Mutating a nanobody against the RNA polymerase subunit Rpo11

The target is Rpo11, a subunit of the DNA-directed RNA polymerase of Methanosarcinales archaea. The site is a face of beta strands and a neighboring loop, where hydrophobic side chains lie among charged ones.

Target sequence: MELNILSKTDKELEVEFKGETHTLLNMLRANLVADERVEIVYYDMKHVSISDPILFIKTDGTDPIQVLRDAASTLVSECEEFTEVFSKAVNA

Starting nanobody: QVQLVESGGGLVRTGGSLRLSCAASGSDFKYYVFKWYRQAPGLQREWIATIYLSGKAYYASSVEGRFTGSRENEETVYLYLNNLEPEDTAVYYCEVDEPKTGGSYWGQGTQVTVSS

The two are predicted to dock like this:
């Protein structure tokens, strides 16, 4: 996976995810939609055949790089929680 | 109320060129993504181009290399149709995706007819 920053301002970030990971972008988008600091999030879910999907974020003034980093960290935490819960379930 | 108006369609000979326009009104379109579709008689509507906020554009394989989309400003996009063939005859539609919801708004379409 390779990231290409198409544009960035104090509040806005547009990133191309080269080599695709539509699954990853769907999960990031879900966390970003729930984030109160995010005013706009866009990712085109209708045309998944586009090989280099683009994610766009506009924030309330919070650094959009930090907002995206936080969304990725939340996703990591969700995966770690699943691993713990699943391990307990198979060992019960 | 979001409204889209396409224009620039017409009759053109094989090998000819046209420029289609889509003008949006009724909202702040700074963050809207614009798309072009077409529908030939008796066929399903076909996605042909997406134009992102930065002006980066993606195309269906059927038109790549012949069609070019561009974003003039927040409210206006163009589609340059080059090397037209009779198979390009269709009603061409502009569509926008609402930034947060992904909801769609459509224009009424503009007819492109390519004669042999």
């Amino acid at each position: 996976m390779e990231l290409n920053i198409l544009s960035k301002t104090d509040k806005e970030l547009e990133v191309e995810f080269k080599g695709e990971t539509h699954t990853l972008l769907n999960m990031l988008r879900a966390n970003l939609v729930a984030d109160e600091r995010v005013e706009i999030v866009y990712y085109d879910m209708k045309h998944v055949s586009i090989s280099d999907p683009i994610l766009f974020i506009k924030t309330d003034g919070t650094d959009p790089i930090q907002v995206l980093r936080d969304a990725a960290s939340t996703l990591v935490s969700e995966c770690e929680e699943f691993t713990e819960v699943f391990s307990k379930a198979v060992n019960a | 109320q979001v409204q889209l108006v396409e224009s620039g369609g017409g009759l053109v000979r094989t090998g000819g060129s046209l420029r289609l326009s889509c003008a949006a009104s009724g909202s702040d379109f700074k963050y809207y993504v614009f798309k072009w579709y077409r529908q030939a008689p008796g066929l399903q509507r076909e996605w042909i181009a997406t134009i992102y906020l930065s002006g980066k554009a993606y195309y269906a394989s059927s038109v790549e290399g012949r069609f070019t989309g561009s974003r003039e400003n927040e409210e206006t996009v163009y589609l340059y149709l080059n090397n037209l063939e009779p198979e390009d005859t269709a009603v061409y539609y502009c569509e926008v995706d609402e930034p947060k919801t992904g909801g769609s708004y459509w224009g009424q379409g503009t007819q492109v007819t390519v004669s042999s």

Numbering runs sequentially along each chain, with no antibody scheme. All structures here are computed, and every verdict on binding comes from a predicted score for the interface, with nothing measured.

On the target, the strands present L6, I40, Y42, I54 and F56, together with the acids E12, E14, E16 and D44, while the loop supplies K46 and H47. The nanobody meets this surface with all three CDRs and some framework. Each variant is built on the baseline, meaning the best design so far, and compared with it. Residues belong to the nanobody unless I mark them as the target's.

The first variant combines Y31R, K56T and D97S, and is predicted to bind far worse. It cannot be placed reliably on the target, so only the old contacts offer clues. In CDR1, Y31 hydrogen bonds to target E12 and lies against target I40, F56 and K58. In CDR2, K56 forms a salt bridge with target E16, and in CDR3, D97 forms one with target K46. The mutations remove the ring and both charges together, so the blame cannot be divided.

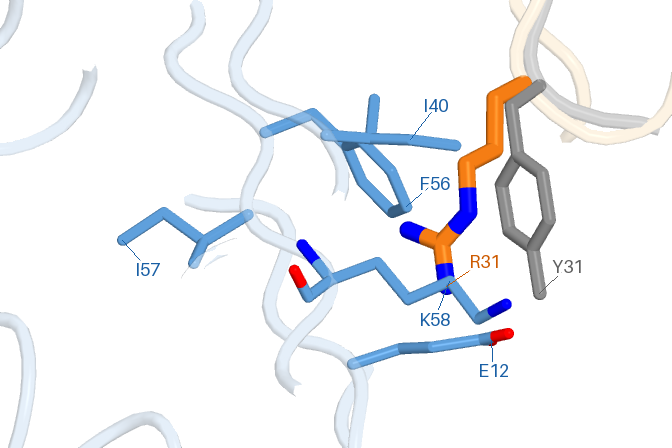
Y31R laid onto the baseline pose near target E12, I40, F56 and K58, with the old side chain gray, the new one orange and the target's residues blue. Only one of the repeated predictions is pictured each time, with dashes for its possible hydrogen bonds; the text counts only contacts that most of the models share.

Y31A alone is inferior by the score, and again the model is unsure where the nanobody sits. Alanine can neither cover the hydrophobic patch at target I40 and F56 nor reach target E12. Tyrosine probably suits this spot because it offers a broad ring and a polar tip in one residue.

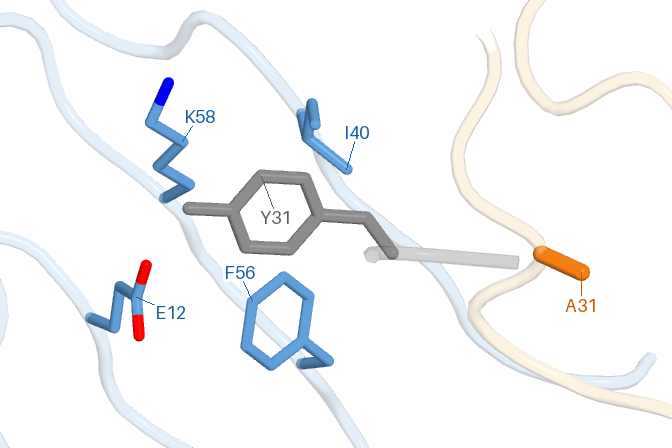
Y31A superimposed on the baseline pose, with target E12, I40, F56 and K58.

Pairing Y58F with G102N gives a variant predicted to bind worse, with no dependable geometry. Y58, in CDR2, rests against target I50, D52 and I54, and hydrogen bonds to target E16 and the backbone of target D52. Phenylalanine keeps the ring but lacks the hydroxyl. That is the likelier cause, since G102 in CDR3 has no consistent contact, although replacing a glycine can also disturb a loop.

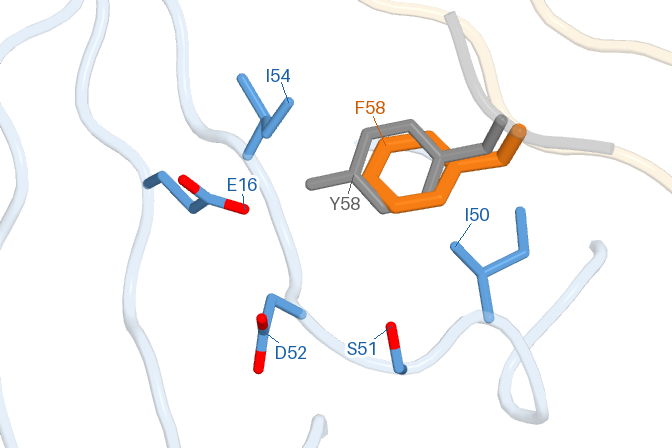
Y58F beside target E16, I50, D52 and I54.

The single mutation L53F is inferior by the score and leaves the binding mode uncertain. L53, in CDR2, touches target F56 with its side chain while its backbone hydrogen bonds to target E14. My inference is that a rigid ring is too bulky to fit while the backbone stays that close.

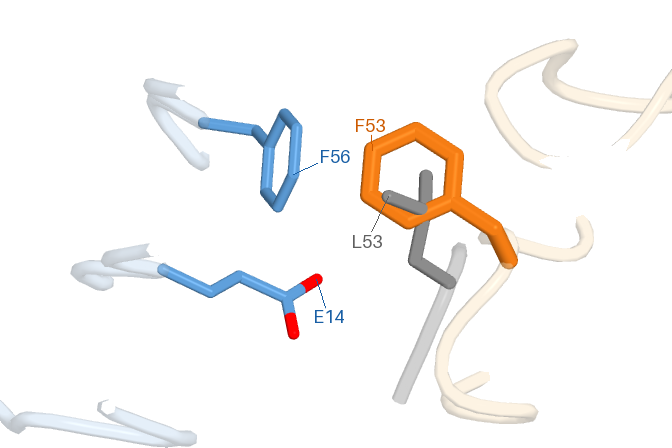
L53F with target E14 and F56.

With V33R, Y52R and D97E together, predicted binding is far worse, and no trustworthy complex emerges. V33 in CDR1, Y52 in CDR2 and D97 all contact target Y42, and Y52 also touches target I54. Arginines might seem a good match for an acidic face, but these would put long, charged side chains where nonpolar ones cover the target. That may be the problem, though the longer acid at 97 could contribute too.

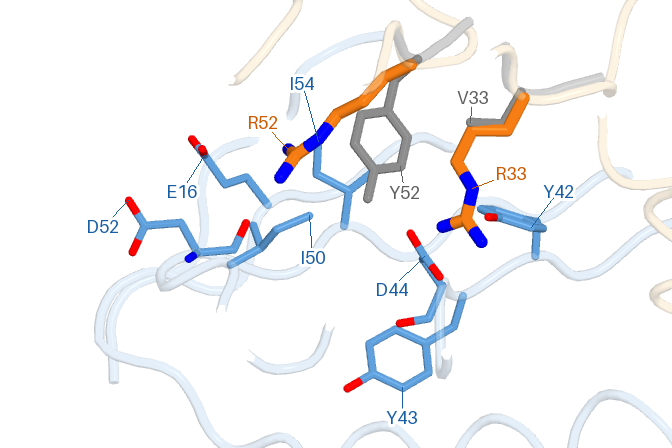
Y52R and V33R overlaid on the baseline pose, near target Y42, D44, D52 and I54.

Y31R plus Y52M is predicted to bind worse. Its placement is doubtful as well, but we know that it gives up the ring over target I40 and F56 and the ring over target Y42 and I54. Flexible side chains plausibly replace those flat surfaces poorly, even when they are as hydrophobic as methionine.

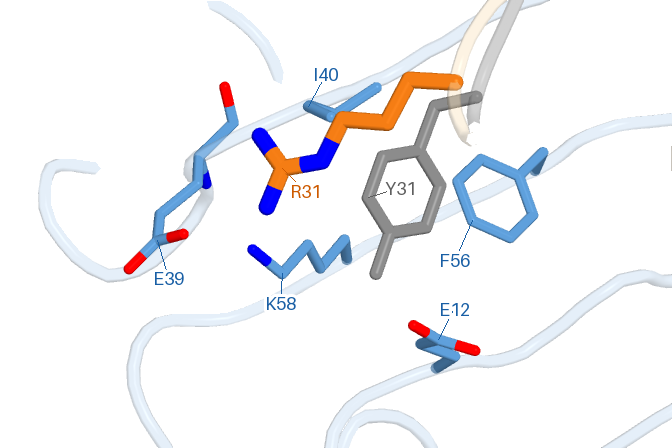
Y31R set onto the baseline pose among target E12, I40, F56 and K58.

The combination of T50M, L53V and D97Y is far inferior by the score, without a reliable model of the complex. T50, in CDR2, only grazes target D44 and I50, and methionine needs more room there. Valine shortens the side chain facing target F56, while tyrosine at 97 replaces the salt bridge to target K46 with a large ring. Crowding is possible, but no single cause stands out.

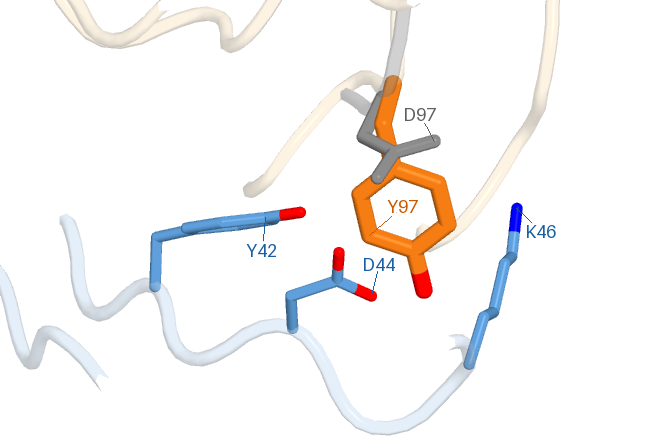
D97Y mapped onto the baseline pose beside target Y42, D44 and K46.

V33L, E95T and K100S together are predicted to bind worse, and the docking is again unresolved. Leucine enlarges a residue already touching target Y42, and threonine removes the salt bridge from E95 in CDR3 to target K46. K100, also in CDR3, only brushes the target around E39 and V41, so the first two mutations look the more likely culprits.

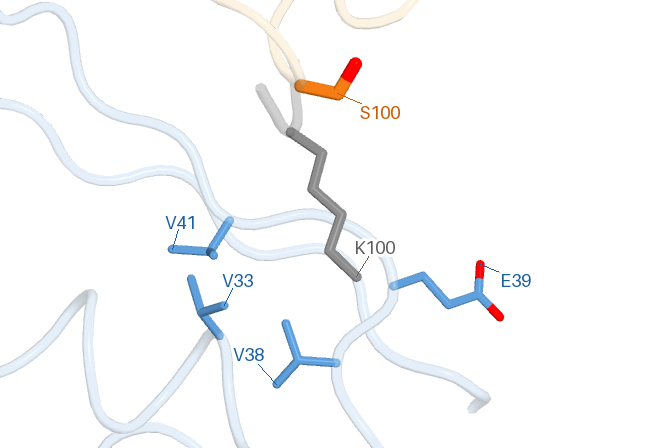
K100S near target V33, V38, E39 and V41.

P99A, in CDR3, is far superior by the score and becomes the baseline. The proline lies against target I40, whereas the alanine meets target Y42. Its neighbor K100 takes over the contact with target I40, and S54 in CDR2 now reaches target L6, although Y58 loses its hydrogen bond to the backbone of target D52. Proline restricts the backbone, so removing it probably lets the loop settle more comfortably on the strands. This mutation comes alone, so it earns the credit.

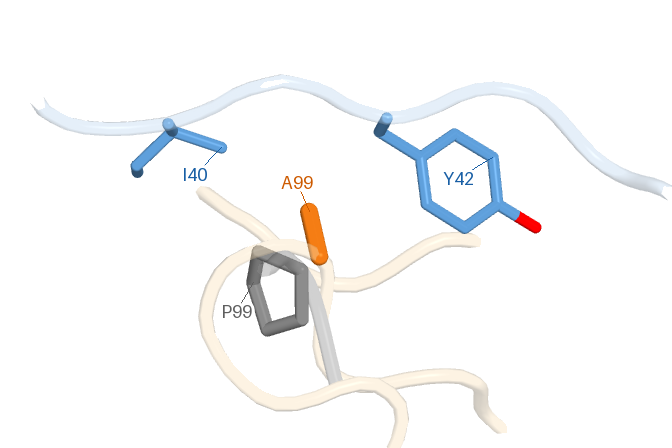
P99A with target I40 and Y42.

Adding Y52F and L53I gives a variant predicted to bind better, and both are carried forward. F52 touches target Y42 and I54 just as the tyrosine does. I53 keeps the backbone hydrogen bond to target E14 and the contact with target F56. Nearby, Y58 gains a hydrogen bond to target D52. The mutated residues keep the same partners, so the contacts do little to explain the gain or assign it to either one.

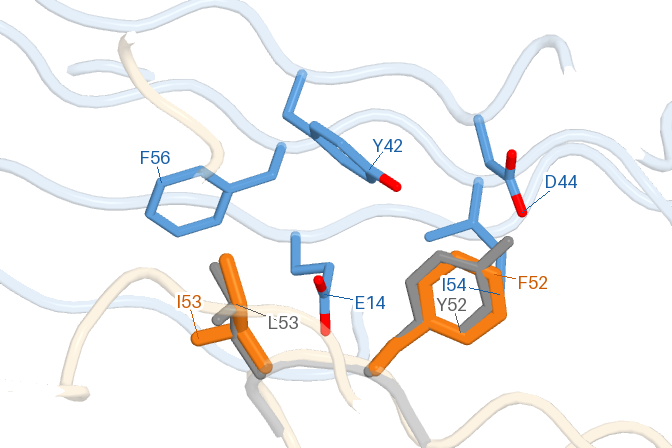
Y52F and L53I with target E14, Y42, D44, I54 and F56.

Next come F29S, F52Y and D97I, which together are superior by the score and form the new baseline. The restored Y52 now hydrogen bonds to target D44 and lies against target K46 and I54, a different arrangement from the starting one. I97 keeps a contact with target Y42. It gives up the aspartate's hydrogen bond to that residue and its salt bridge to target K46, but also removes a negative charge close to target D44, which may be a worthwhile trade.

In the same variant, S29 in CDR1 just skims target I40, where F29 has no steady partner. Y58 gains contact with target K46, K30 loses its salt bridge to target E12, and framework Y37 lets go of target H47. The nanobody seems to shift a little, and the improvement belongs to the three mutations as a set.

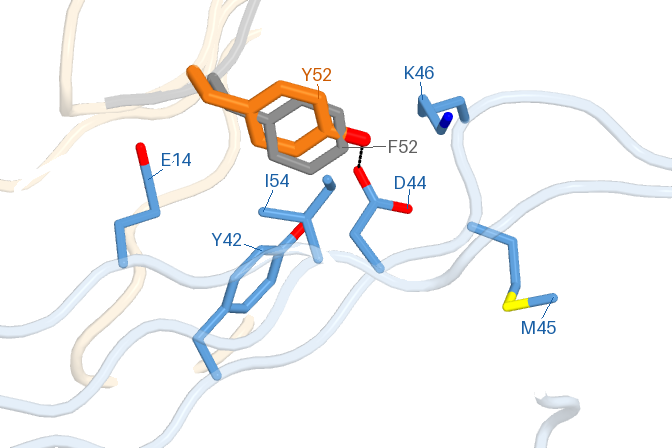
F52Y among target E14, Y42, D44, K46 and I54.

T50Y is predicted to bind far worse. The threonine makes only a glancing contact with target K46, while the new tyrosine presses against target D44 and hydrogen bonds to it. In exchange, Y52 loses its hold on both target D44 and K46. The larger residue apparently displaces its neighbor, so a new hydrogen bond can come at a heavy net cost.

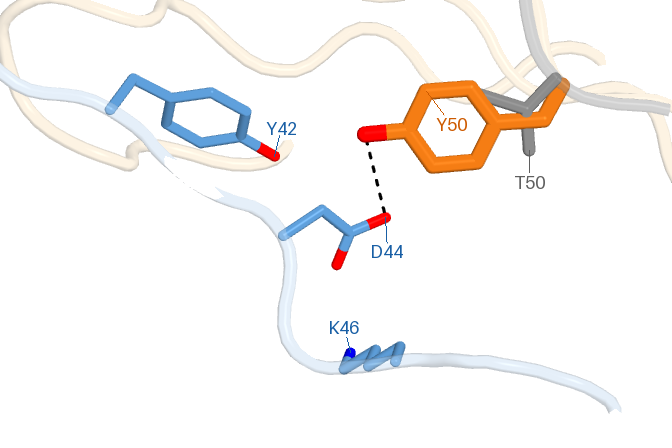
T50Y next to target Y42, D44 and K46.

I53V is about level by the score, and the baseline keeps isoleucine. Valine preserves both the backbone hydrogen bond to target E14 and the contact with target F56, so the extra carbon seems to matter little. This hints that valine is not the main trouble in the earlier variant with T50M and D97Y, though the background differs.

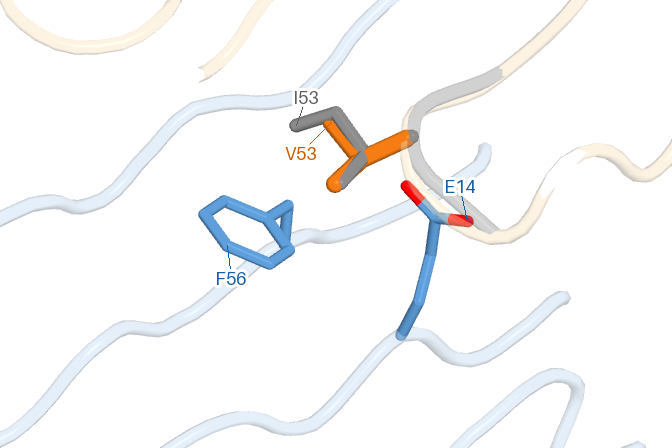
I53V with target E14 and F56.

Y52L is inferior by the score. Leucine still touches target I54 and now meets target E14, but it loses the hydrogen bond to target D44 and the contact with target K46. Y58 also stops resting against target E16. Since phenylalanine appears here in an improved variant, the missing ring may matter as well as the missing hydroxyl.

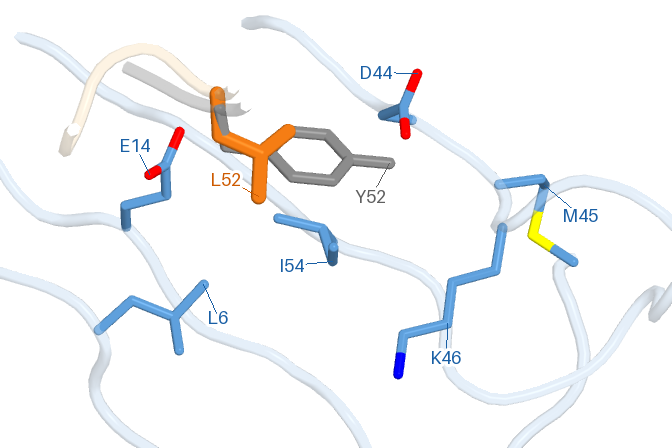
Y52L surrounded by target L6, E14, D44, K46 and I54.

With I97L, predicted binding is essentially unchanged, and isoleucine stays. Both isomers lie against target Y42, which suggests that a medium-sized hydrophobic side chain is enough and its branching is unimportant.

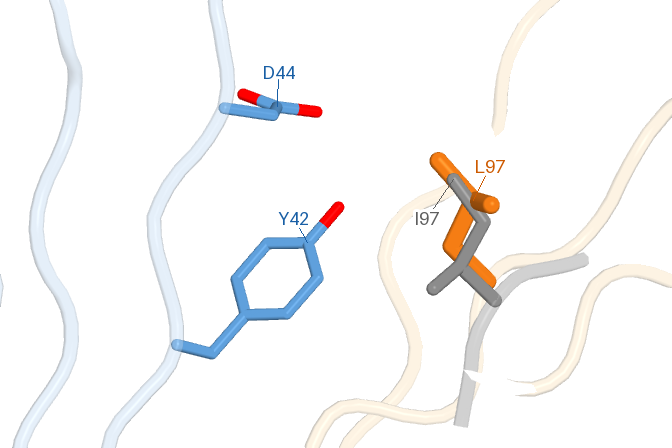
I97L beside target Y42 and D44.

The pair Y52Q and I97F is far inferior by the score. Glutamine retains only the contact with target I54 and, despite being polar, does not take over the hydrogen bond to target D44. F97 still touches target Y42. Further along CDR2, I53 loses its backbone hydrogen bond to target E14, and Y58 no longer leans on target E16. The loop appears to loosen, though the bulk at 97 could share responsibility with the lost ring at 52.

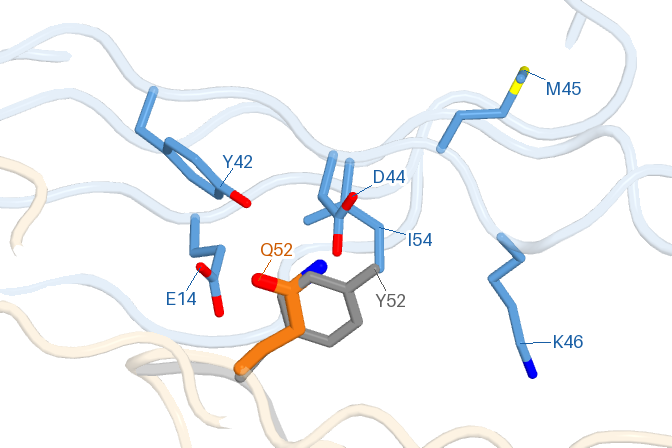
Y52Q with target E14, Y42, D44, K46 and I54.

Y31I, Y58G and I97G together are predicted to bind far worse, and the model finds no convincing placement. Isoleucine cannot reproduce the hydrogen bond from Y31 to target E12. The glycines remove the side chains that meet target E16, K46 and I54 on one side and target Y42 on the other. All three CDRs give up contacts at once, which probably explains the size of the drop.

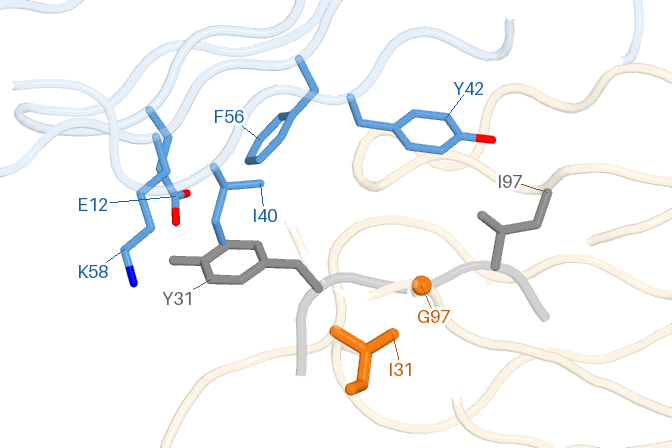
Y31I and I97G near target E12, I40, Y42, F56 and K58.

The best design overall carries F29S, L53I, D97I and P99A, with position 52 back at tyrosine. It is predicted to bind far better than the starting nanobody, and its interface is modelled with confidence.

Final nanobody: QVQLVESGGGLVRTGGSLRLSCAASGSDSKYYVFKWYRQAPGLQREWIATIYISGKAYYASSVEGRFTGSRENEETVYLYLNNLEPEDTAVYYCEVIEAKTGGSYWGQGTQVTVSS

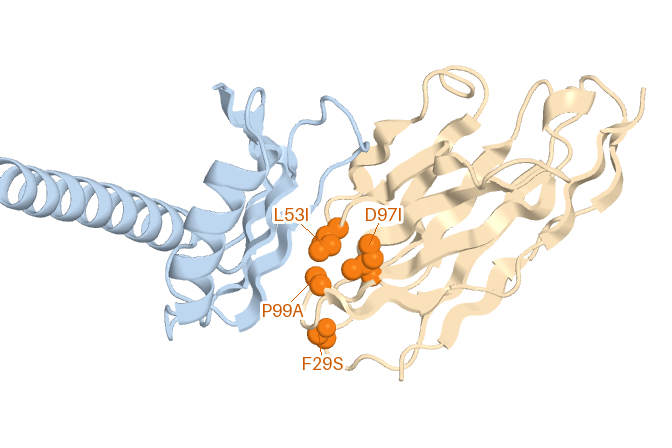
The whole final complex, with the target pale blue, the nanobody pale orange and the side chains that differ from the start shown as orange spheres.

For this target, the predictions favor tyrosines that cover hydrophobic strand residues while hydrogen bonding to an adjacent acid. Y31 pairs target I40 and F56 with target E12, Y52 pairs target I54 with target D44, and Y58 pairs target I54 with target E16. Single mutations support the first two, while the evidence for Y58 comes only from combinations. Position 53 suits a compact aliphatic residue, isoleucine or valine, against target F56, with its backbone and S54 hydrogen bonding to target E14. K35 keeps a salt bridge to target D44, and framework W47 rests against target K46 and H47, though neither is varied here.

Around target Y42, the predictions favor modest nonpolar side chains: valine at 33, isoleucine or leucine at 97, and above all alanine in place of proline at 99. They argue against bulky rings at 50 and 53, and against losing the rings at 31 and 52. Every variant that adds arginine also fares worse, although always alongside other mutations, so matching the target's negative charge looks less useful than fitting its hydrophobic surface.